# Side-chain swaps in a minibinder against a bacterial nucleotidyltransferase

The starting design is a 71-residue helical minibinder that rests mainly on its fourth helix against the target, a bacterial nucleotidyltransferase family protein.

Target sequence: MEKVLEHAASHFEQVNYCLVGTAAAMLHGVPLSAGDVDFLMKERTHVDAFAVALSSFPALTPPTLLEGAKQYYAAYNVNAIKVEASTVEVTTDSVYIETFGDGPWKYQTLIAVGPYRVPTVALELRLATELLRNRPDRYEPMITWMKQNGCDADLLGHAMKARRLSPEIQHSILAQVSGGAV

Starting binder: MSREEIRELARRLAGKSYDEQYAALRRLVDEGHAGDLEAYFEEAMQPQFTDLLYDIFKDYIIDNGKNIVLR

Folding the sequences together gives this model.
């Protein structure tokens, strides 16, 4: 995983990208296993640059407009790890959503991977996605990690509200992440 | 599919796991109902199913090598 991220980062200095998904949570330090690497790209030309950078690996999907899915997308097999890049062309007024709009670029953290710093989506946005999807095996480790390491409670609240999670869920999650600090 | 049918489906799926919801909605996309599903869930402002549908649309297009026909 780290060698894949290191190889990608070495080619992306001039590309506006962000690591998202389970690999992003793992890079924050959450004890999750990521089988894939998912990048969001700001523009379609950045997906093309990604494809050039990974051109020595087998293409699973060469750069393709997935029109109905509103993504310009590419995927490569990098040493048995699926590495994906796509634009996000579904619009939203929110900056608090991981999977739509500009949230990943506004709320990201630079995390060191070897000599490189990888733009990585804020864990609060990632947690809101897995709460929305109702995946306890994904969101429970993130809650536990936040109890032990802290989080941005205001950002988390905005992320859950942007996903329209019930007020009961929002209150419960905020109480859980604040209750672990001593 | 009618709006009423999709509404009742959403009620039955609401407490299910992501994988169960995916399988049910993916089958309907395979059967040609993508446009009706997209229109309903966006209008009804149900972000869980909207987010899920775009994952399904991506997989469908990749699996079939062609875009989805929407209304």

Early in helix 4, the binder's Asp51 and Asp55 face target arginines. Further along, its Tyr54, Phe57, Lys58, Ile61 and Ile62 lie across a patch that includes target Leu66, Gly68, Ala69 and Tyr73.

Structures and outcomes alike are computed, with a prediction model rather than an assay deciding each verdict. Each trial makes one swap in the parent, the best design up to that point.

## 1. Asp51 to proline

Proline in place of the binder's Asp51, in helix 4, is predicted to weaken binding sharply. The aspartate hydrogen-bonds to target Thr99 and forms salt bridges with target Arg133 and Arg163. Proline can do neither and tends to kink helices, which may explain why no reliable pose emerges.

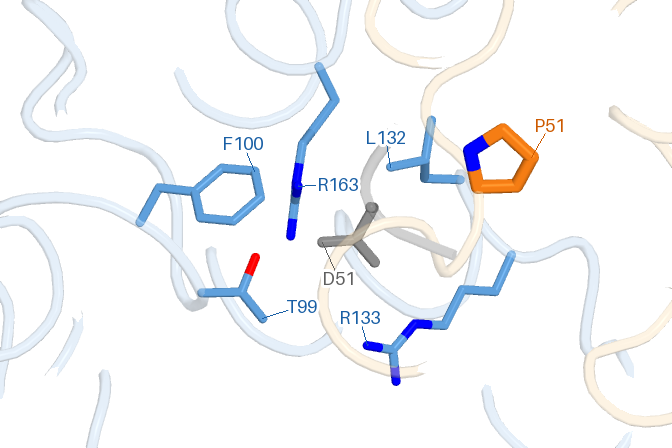
Proline in place of Asp51, overlaid on the parent's pose, with the old side chain gray, the new one orange and target residues, including Thr99, Arg133 and Arg163, blue. In every panel, a dashed line is a polar contact in that particular model; the text goes by what most predictions agree on, which may be fewer bonds.

## 2. Asn67 to proline

Proline in place of Asn67, in the binder's loop after helix 4, is strongly disfavored by the calculation. Asparagine hydrogen-bonds to the backbone of target Gly68, whereas the variant cannot be placed with confidence. Proline has no hydrogen to donate and may also constrain the loop.

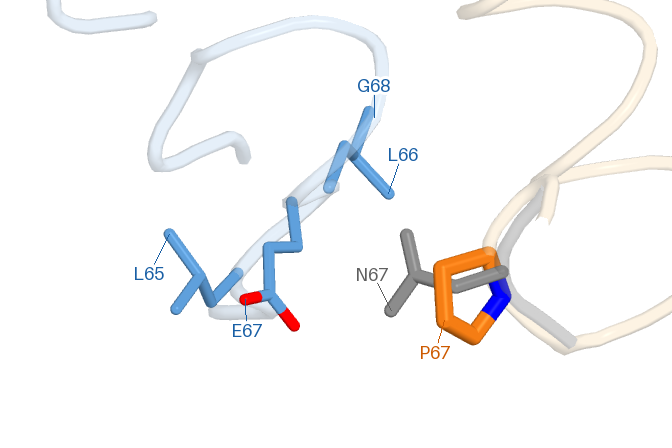
Proline in place of Asn67, overlaid on the parent's pose beside target Leu65 to Gly68.

## 3. Met45 to glycine

Glycine in place of Met45, in the binder's loop before helix 4, is predicted to boost binding, and the variant becomes the parent. Either residue only grazes target Arg164, so the contact changes lie elsewhere. Binder Lys58 gains a hydrogen bond to target Gln71, binder Asp59 pairs with target Lys82, and binder Ile61 meets target Thr64. Meanwhile, Lys58 leaves target Leu66 and Glu84, and binder Asp51 loses its bond to target Thr99. Glycine's flexibility may let the helix settle differently.

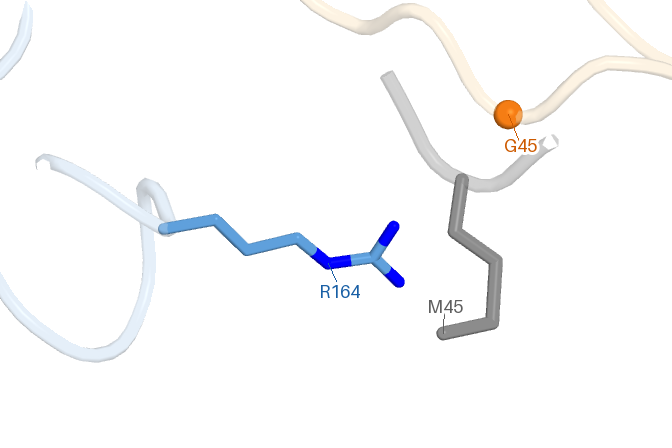
Glycine in place of Met45, with target Arg164.

## 4. Lys58 to methionine

With methionine in place of Lys58, in helix 4, the binder underperforms badly in silico. Lysine lies against target Tyr73 and hydrogen-bonds to target Gln71, while the variant has no dependable pose. Methionine offers a similarly long chain, so the missing charged tip is the likely problem.

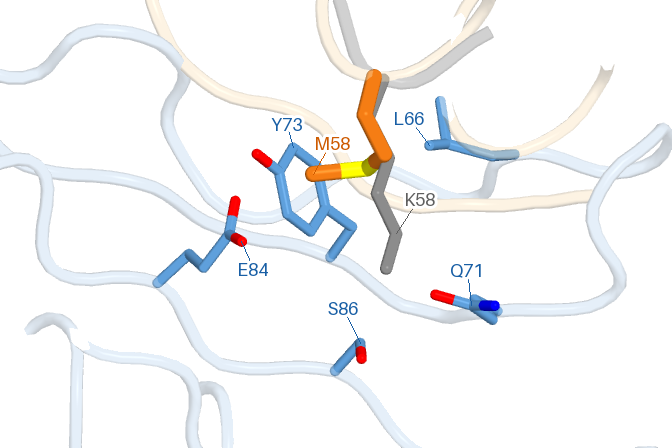
Methionine in place of Lys58, overlaid on the parent's pose near target Gln71, Tyr73 and Glu84.

## 5. Val69 to proline

Proline in place of Val69, in the binder's tail, leaves predicted binding about the same, and the parent stays. Neither residue keeps a contact with the target, which probably explains the tolerance. Binder Ile62 slips off target Tyr73 at no evident cost.

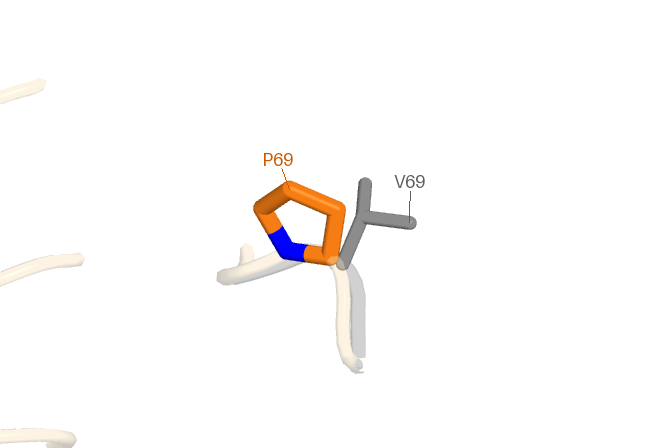
Proline in place of Val69, with no target residue near enough to draw.

## 6. Glu38 to serine

Serine in place of Glu38, in the binder's helix 3, is predicted to diminish binding. Glutamate forms a salt bridge with target Lys70, while the small serine makes no lasting contact. Binder Lys58 also loses its bond to target Gln71, although binder Tyr54 gains packing with target Gln71 and Val88, and binder Phe57 with target Leu66. These mixed changes do not single out a cause.

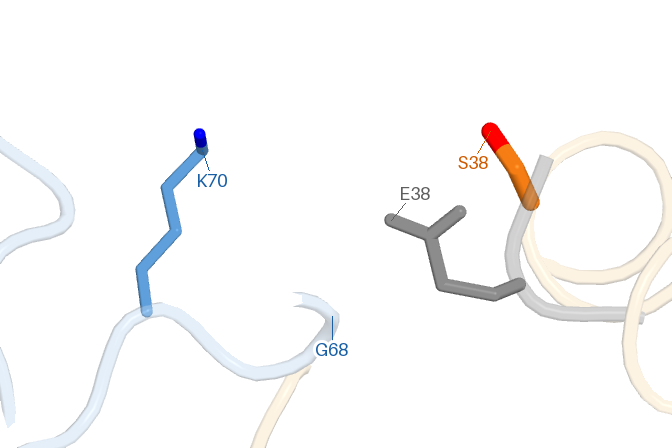
Serine in place of Glu38, with target Gly68 and Lys70.

## 7. Gln46 to leucine

Leucine in place of Gln46, in the binder's loop before helix 4, makes little difference to the calculation and is not kept. Neither side chain engages the target consistently, so the added hydrophobic surface apparently finds no partner. Binder Ile62 again drops its contact with target Tyr73.

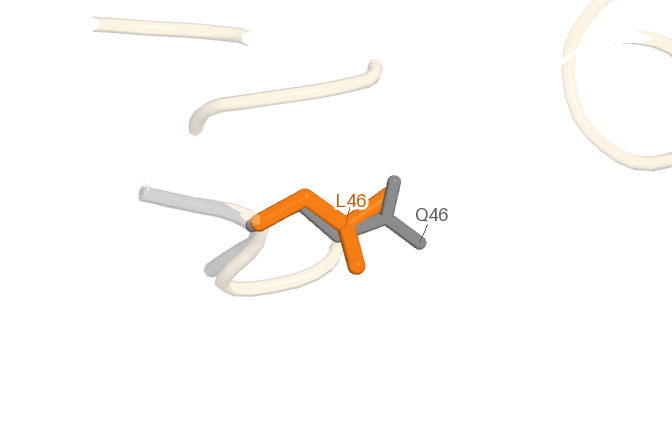
Leucine in place of Gln46, with no target residue within drawing range.

## 8. Ile62 to tyrosine

Tyrosine in place of Ile62, late in the binder's helix 4, is predicted to weaken binding greatly. Isoleucine nestles against target Leu60 and Tyr73, but no trustworthy pose is found with tyrosine. The site may be particular about shape, and a long aromatic side chain is very unlike a compact, branched one.

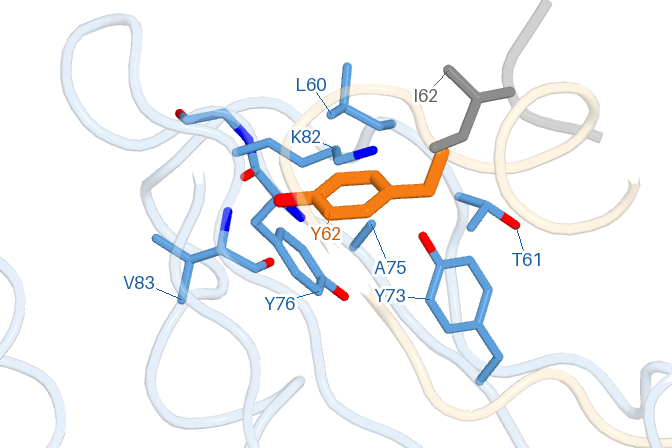
Tyrosine in place of Ile62, overlaid on the parent's pose among target residues including Leu60, Tyr73, Ala75 and Lys82.

## 9. Phe57 to arginine

With arginine in place of Phe57, in helix 4, the binder underperforms in silico. Both residues cover target Gly68 and Ala69, but the pose shifts. Binder Pro47, Asp51 and Tyr54 gain contacts with target Arg164, Leu132 and Gln71, respectively, while binder Lys58, Asp59 and Ile61 lose theirs with target Gln71, Lys82 and Thr64. A flat, nonpolar ring probably suits this glycine and alanine surface better than a flexible, charged chain.

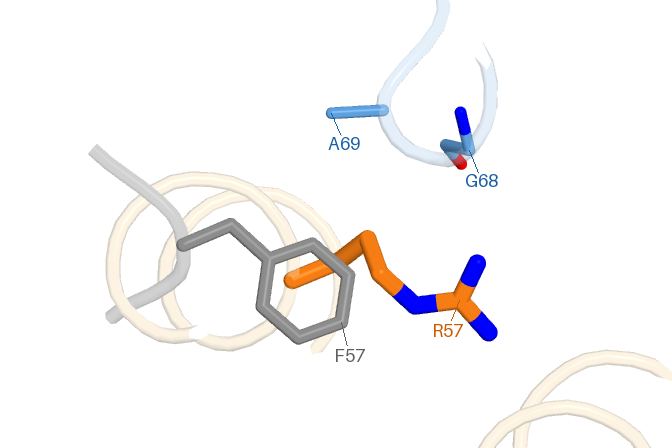
Arginine in place of Phe57, with target Gly68 and Ala69.

## 10. Asn67 to proline in the Gly45 parent

Proline in place of the binder's Asn67, now alongside Gly45, is disfavored by the calculation, though less severely than before. In this parent, the loop asparagine hydrogen-bonds to the backbone of target Leu65. Proline holds no stable contact, and the salt bridge from binder Asp59 to target Lys82 also goes. Both trials suggest that a hydrogen bond to the target backbone helps secure this loop.

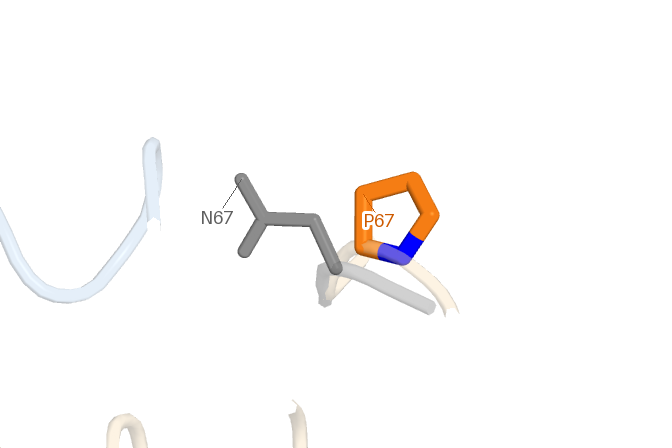
Proline in place of Asn67, with the parent overlaid on the new pose and no target residue near enough to draw.

## 11. Asp51 to glutamate

Glutamate in place of Asp51, in the binder's helix 4, is predicted to strengthen binding and is carried forward. It keeps the salt bridge to target Arg163, restores the hydrogen bond to target Thr99 and adds packing against target Phe100. The extra methylene seems to supply reach and nonpolar surface while preserving the charge.

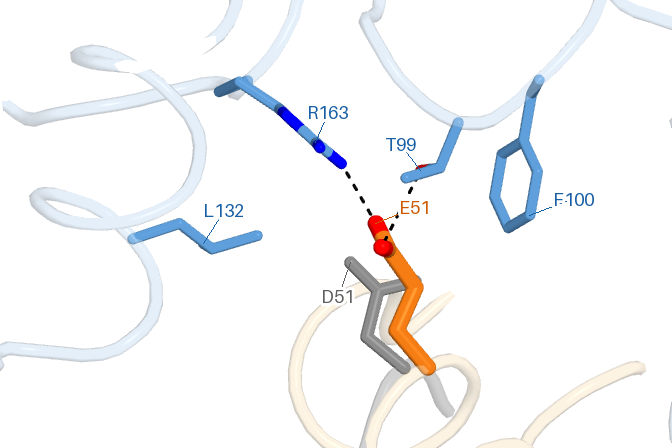
Glutamate in place of Asp51, with target Thr99, Phe100, Leu132 and Arg163.

## 12. Asp55 to glutamate

Glutamate in place of Asp55, one turn along the same binder helix, is predicted to diminish binding markedly. Aspartate pairs with target Arg133, but glutamate finds no steady partner. Binder Gln48 loses its hydrogen bond to the backbone of target Leu132, and binder Tyr54 trades target Gly68 and Phe100 for Lys70. A new salt bridge from binder Lys58 to target Glu84 does not compensate. The pairing with Arg133 appears to need precise geometry as well as charge.

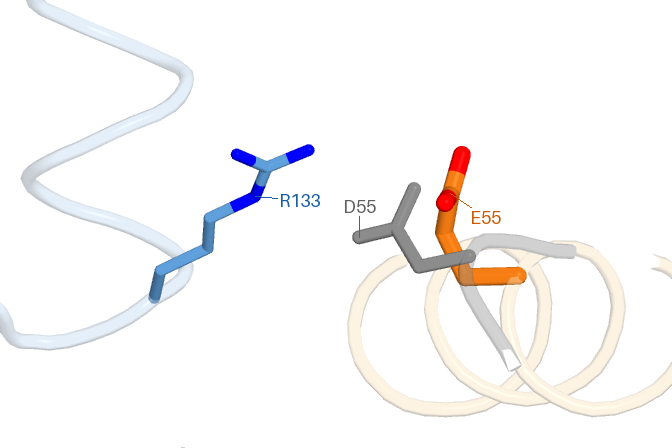
Glutamate in place of Asp55, with target Arg133.

## 13. Ile62 to leucine

Leucine in place of the binder's Ile62, in helix 4, is predicted to weaken binding. It keeps the contact with target Leu60 but exchanges target Tyr73 for Thr61 and Lys82, and neighboring binder Ile61 comes off target Thr64. Losing Tyr73 cost little in earlier trials, so the likelier issue is how leucine's different branching seats this end of the helix.

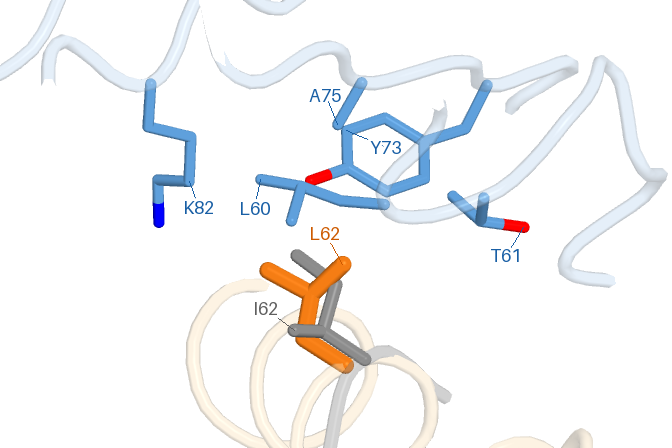
Leucine in place of Ile62, with target Leu60, Thr61, Tyr73, Ala75 and Lys82.

## 14. Pro47 to tryptophan

Tryptophan in place of Pro47, at the start of the binder's helix 4, is heavily disfavored by the calculation. Proline has no persistent target contact in this parent, whereas tryptophan presses against target Arg163 and Arg164, and the pose shifts. Binder Asp19 and Lys58 gain salt bridges to target Arg135 and Glu84, but binder Glu42, Gln48 and Tyr54 lose their contacts with target Lys70, the Leu132 backbone and Gly68, respectively. The bulky ring may pry the binder out of position.

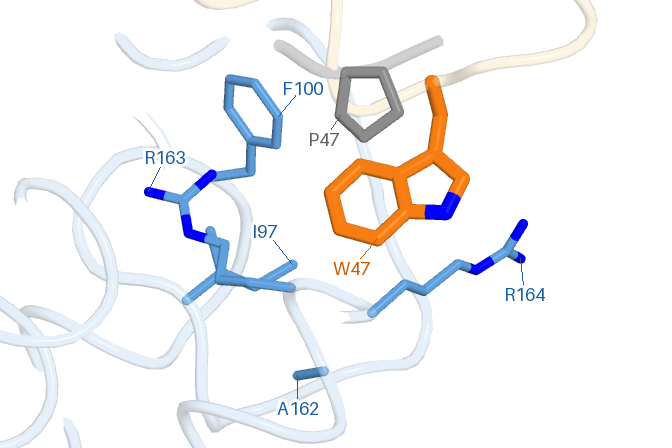
Tryptophan in place of Pro47, with target residues including Phe100, Arg163 and Arg164.

## 15. Glu38 to isoleucine

With isoleucine in place of Glu38, in helix 3, the binder outperforms in silico and becomes the parent. This position gives up its salt bridge to target Lys70 and merely brushes target Gly68, so the contacts do not explain the gain. Serine also lost that bridge yet fared worse, suggesting that a larger, nonpolar replacement suits the spot better than a small, polar one.

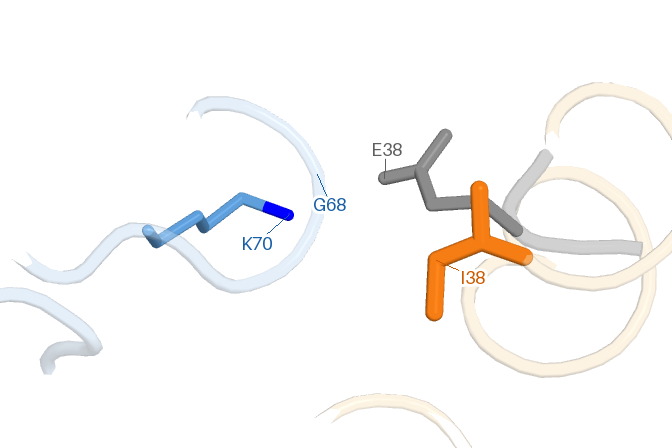
Isoleucine in place of Glu38, with target Gly68 and Lys70.

## 16. Asp55 to asparagine

Asparagine in place of Asp55, in the binder's helix 4, is predicted to weaken binding severely. It resembles aspartate in size but lacks the charge for the salt bridge to target Arg133, and the variant yields no convincing pose. Together with the glutamate result, this suggests that both charge and length matter here.

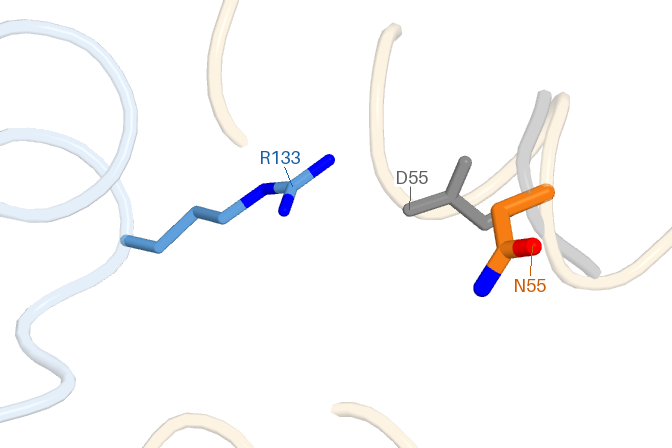
Asparagine in place of Asp55, overlaid on the parent's pose beside target Arg133.

## The resulting design and what the target wants

The best design overall comes from trial 15 and carries Ile38, Gly45 and Glu51. It is predicted to bind far more strongly than the starting design, with a confidently modelled interface.

Final binder: MSREEIRELARRLAGKSYDEQYAALRRLVDEGHAGDLIAYFEEAGQPQFTELLYDIFKDYIIDNGKNIVLR

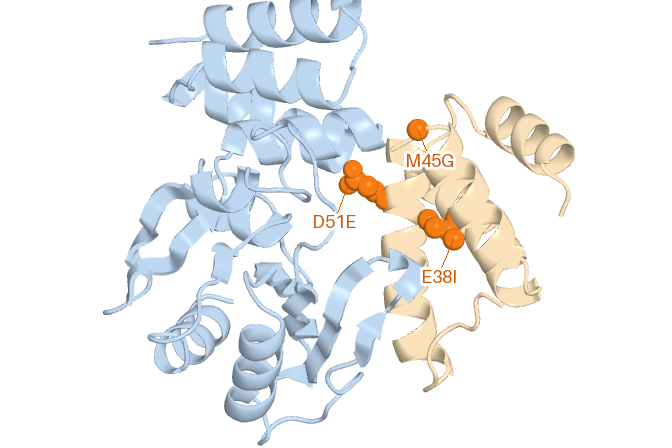
The whole final complex, with the target pale blue, the binder pale orange and the side chains that differ from the start as orange spheres.

The predictions favor a helix whose acids match the distance to the target's arginines: a longer glutamate at binder position 51 for target Arg163, Thr99 and Phe100, and a short aspartate at 55 for target Arg133. Further along the binder, they favor Phe57 over target Gly68 and Ala69, Lys58 reaching target Gln71 and Tyr73, Ile62 against target Leu60, and Asn67 bonding to the target backbone. The binder's Tyr18, Glu42, Gln48, Tyr54, Asp59 and Ile61 complete the modelled interface but are untested by swaps.

At the binder's margins, the calculation prefers glycine at 45 and isoleucine at 38, and is indifferent to the swaps tried at 46 and 69. It argues against proline at 51 or 67, a large ring at 47, arginine at 57, serine at 38, reshaping the side chain at 62, and removing the charge at 55 or 58.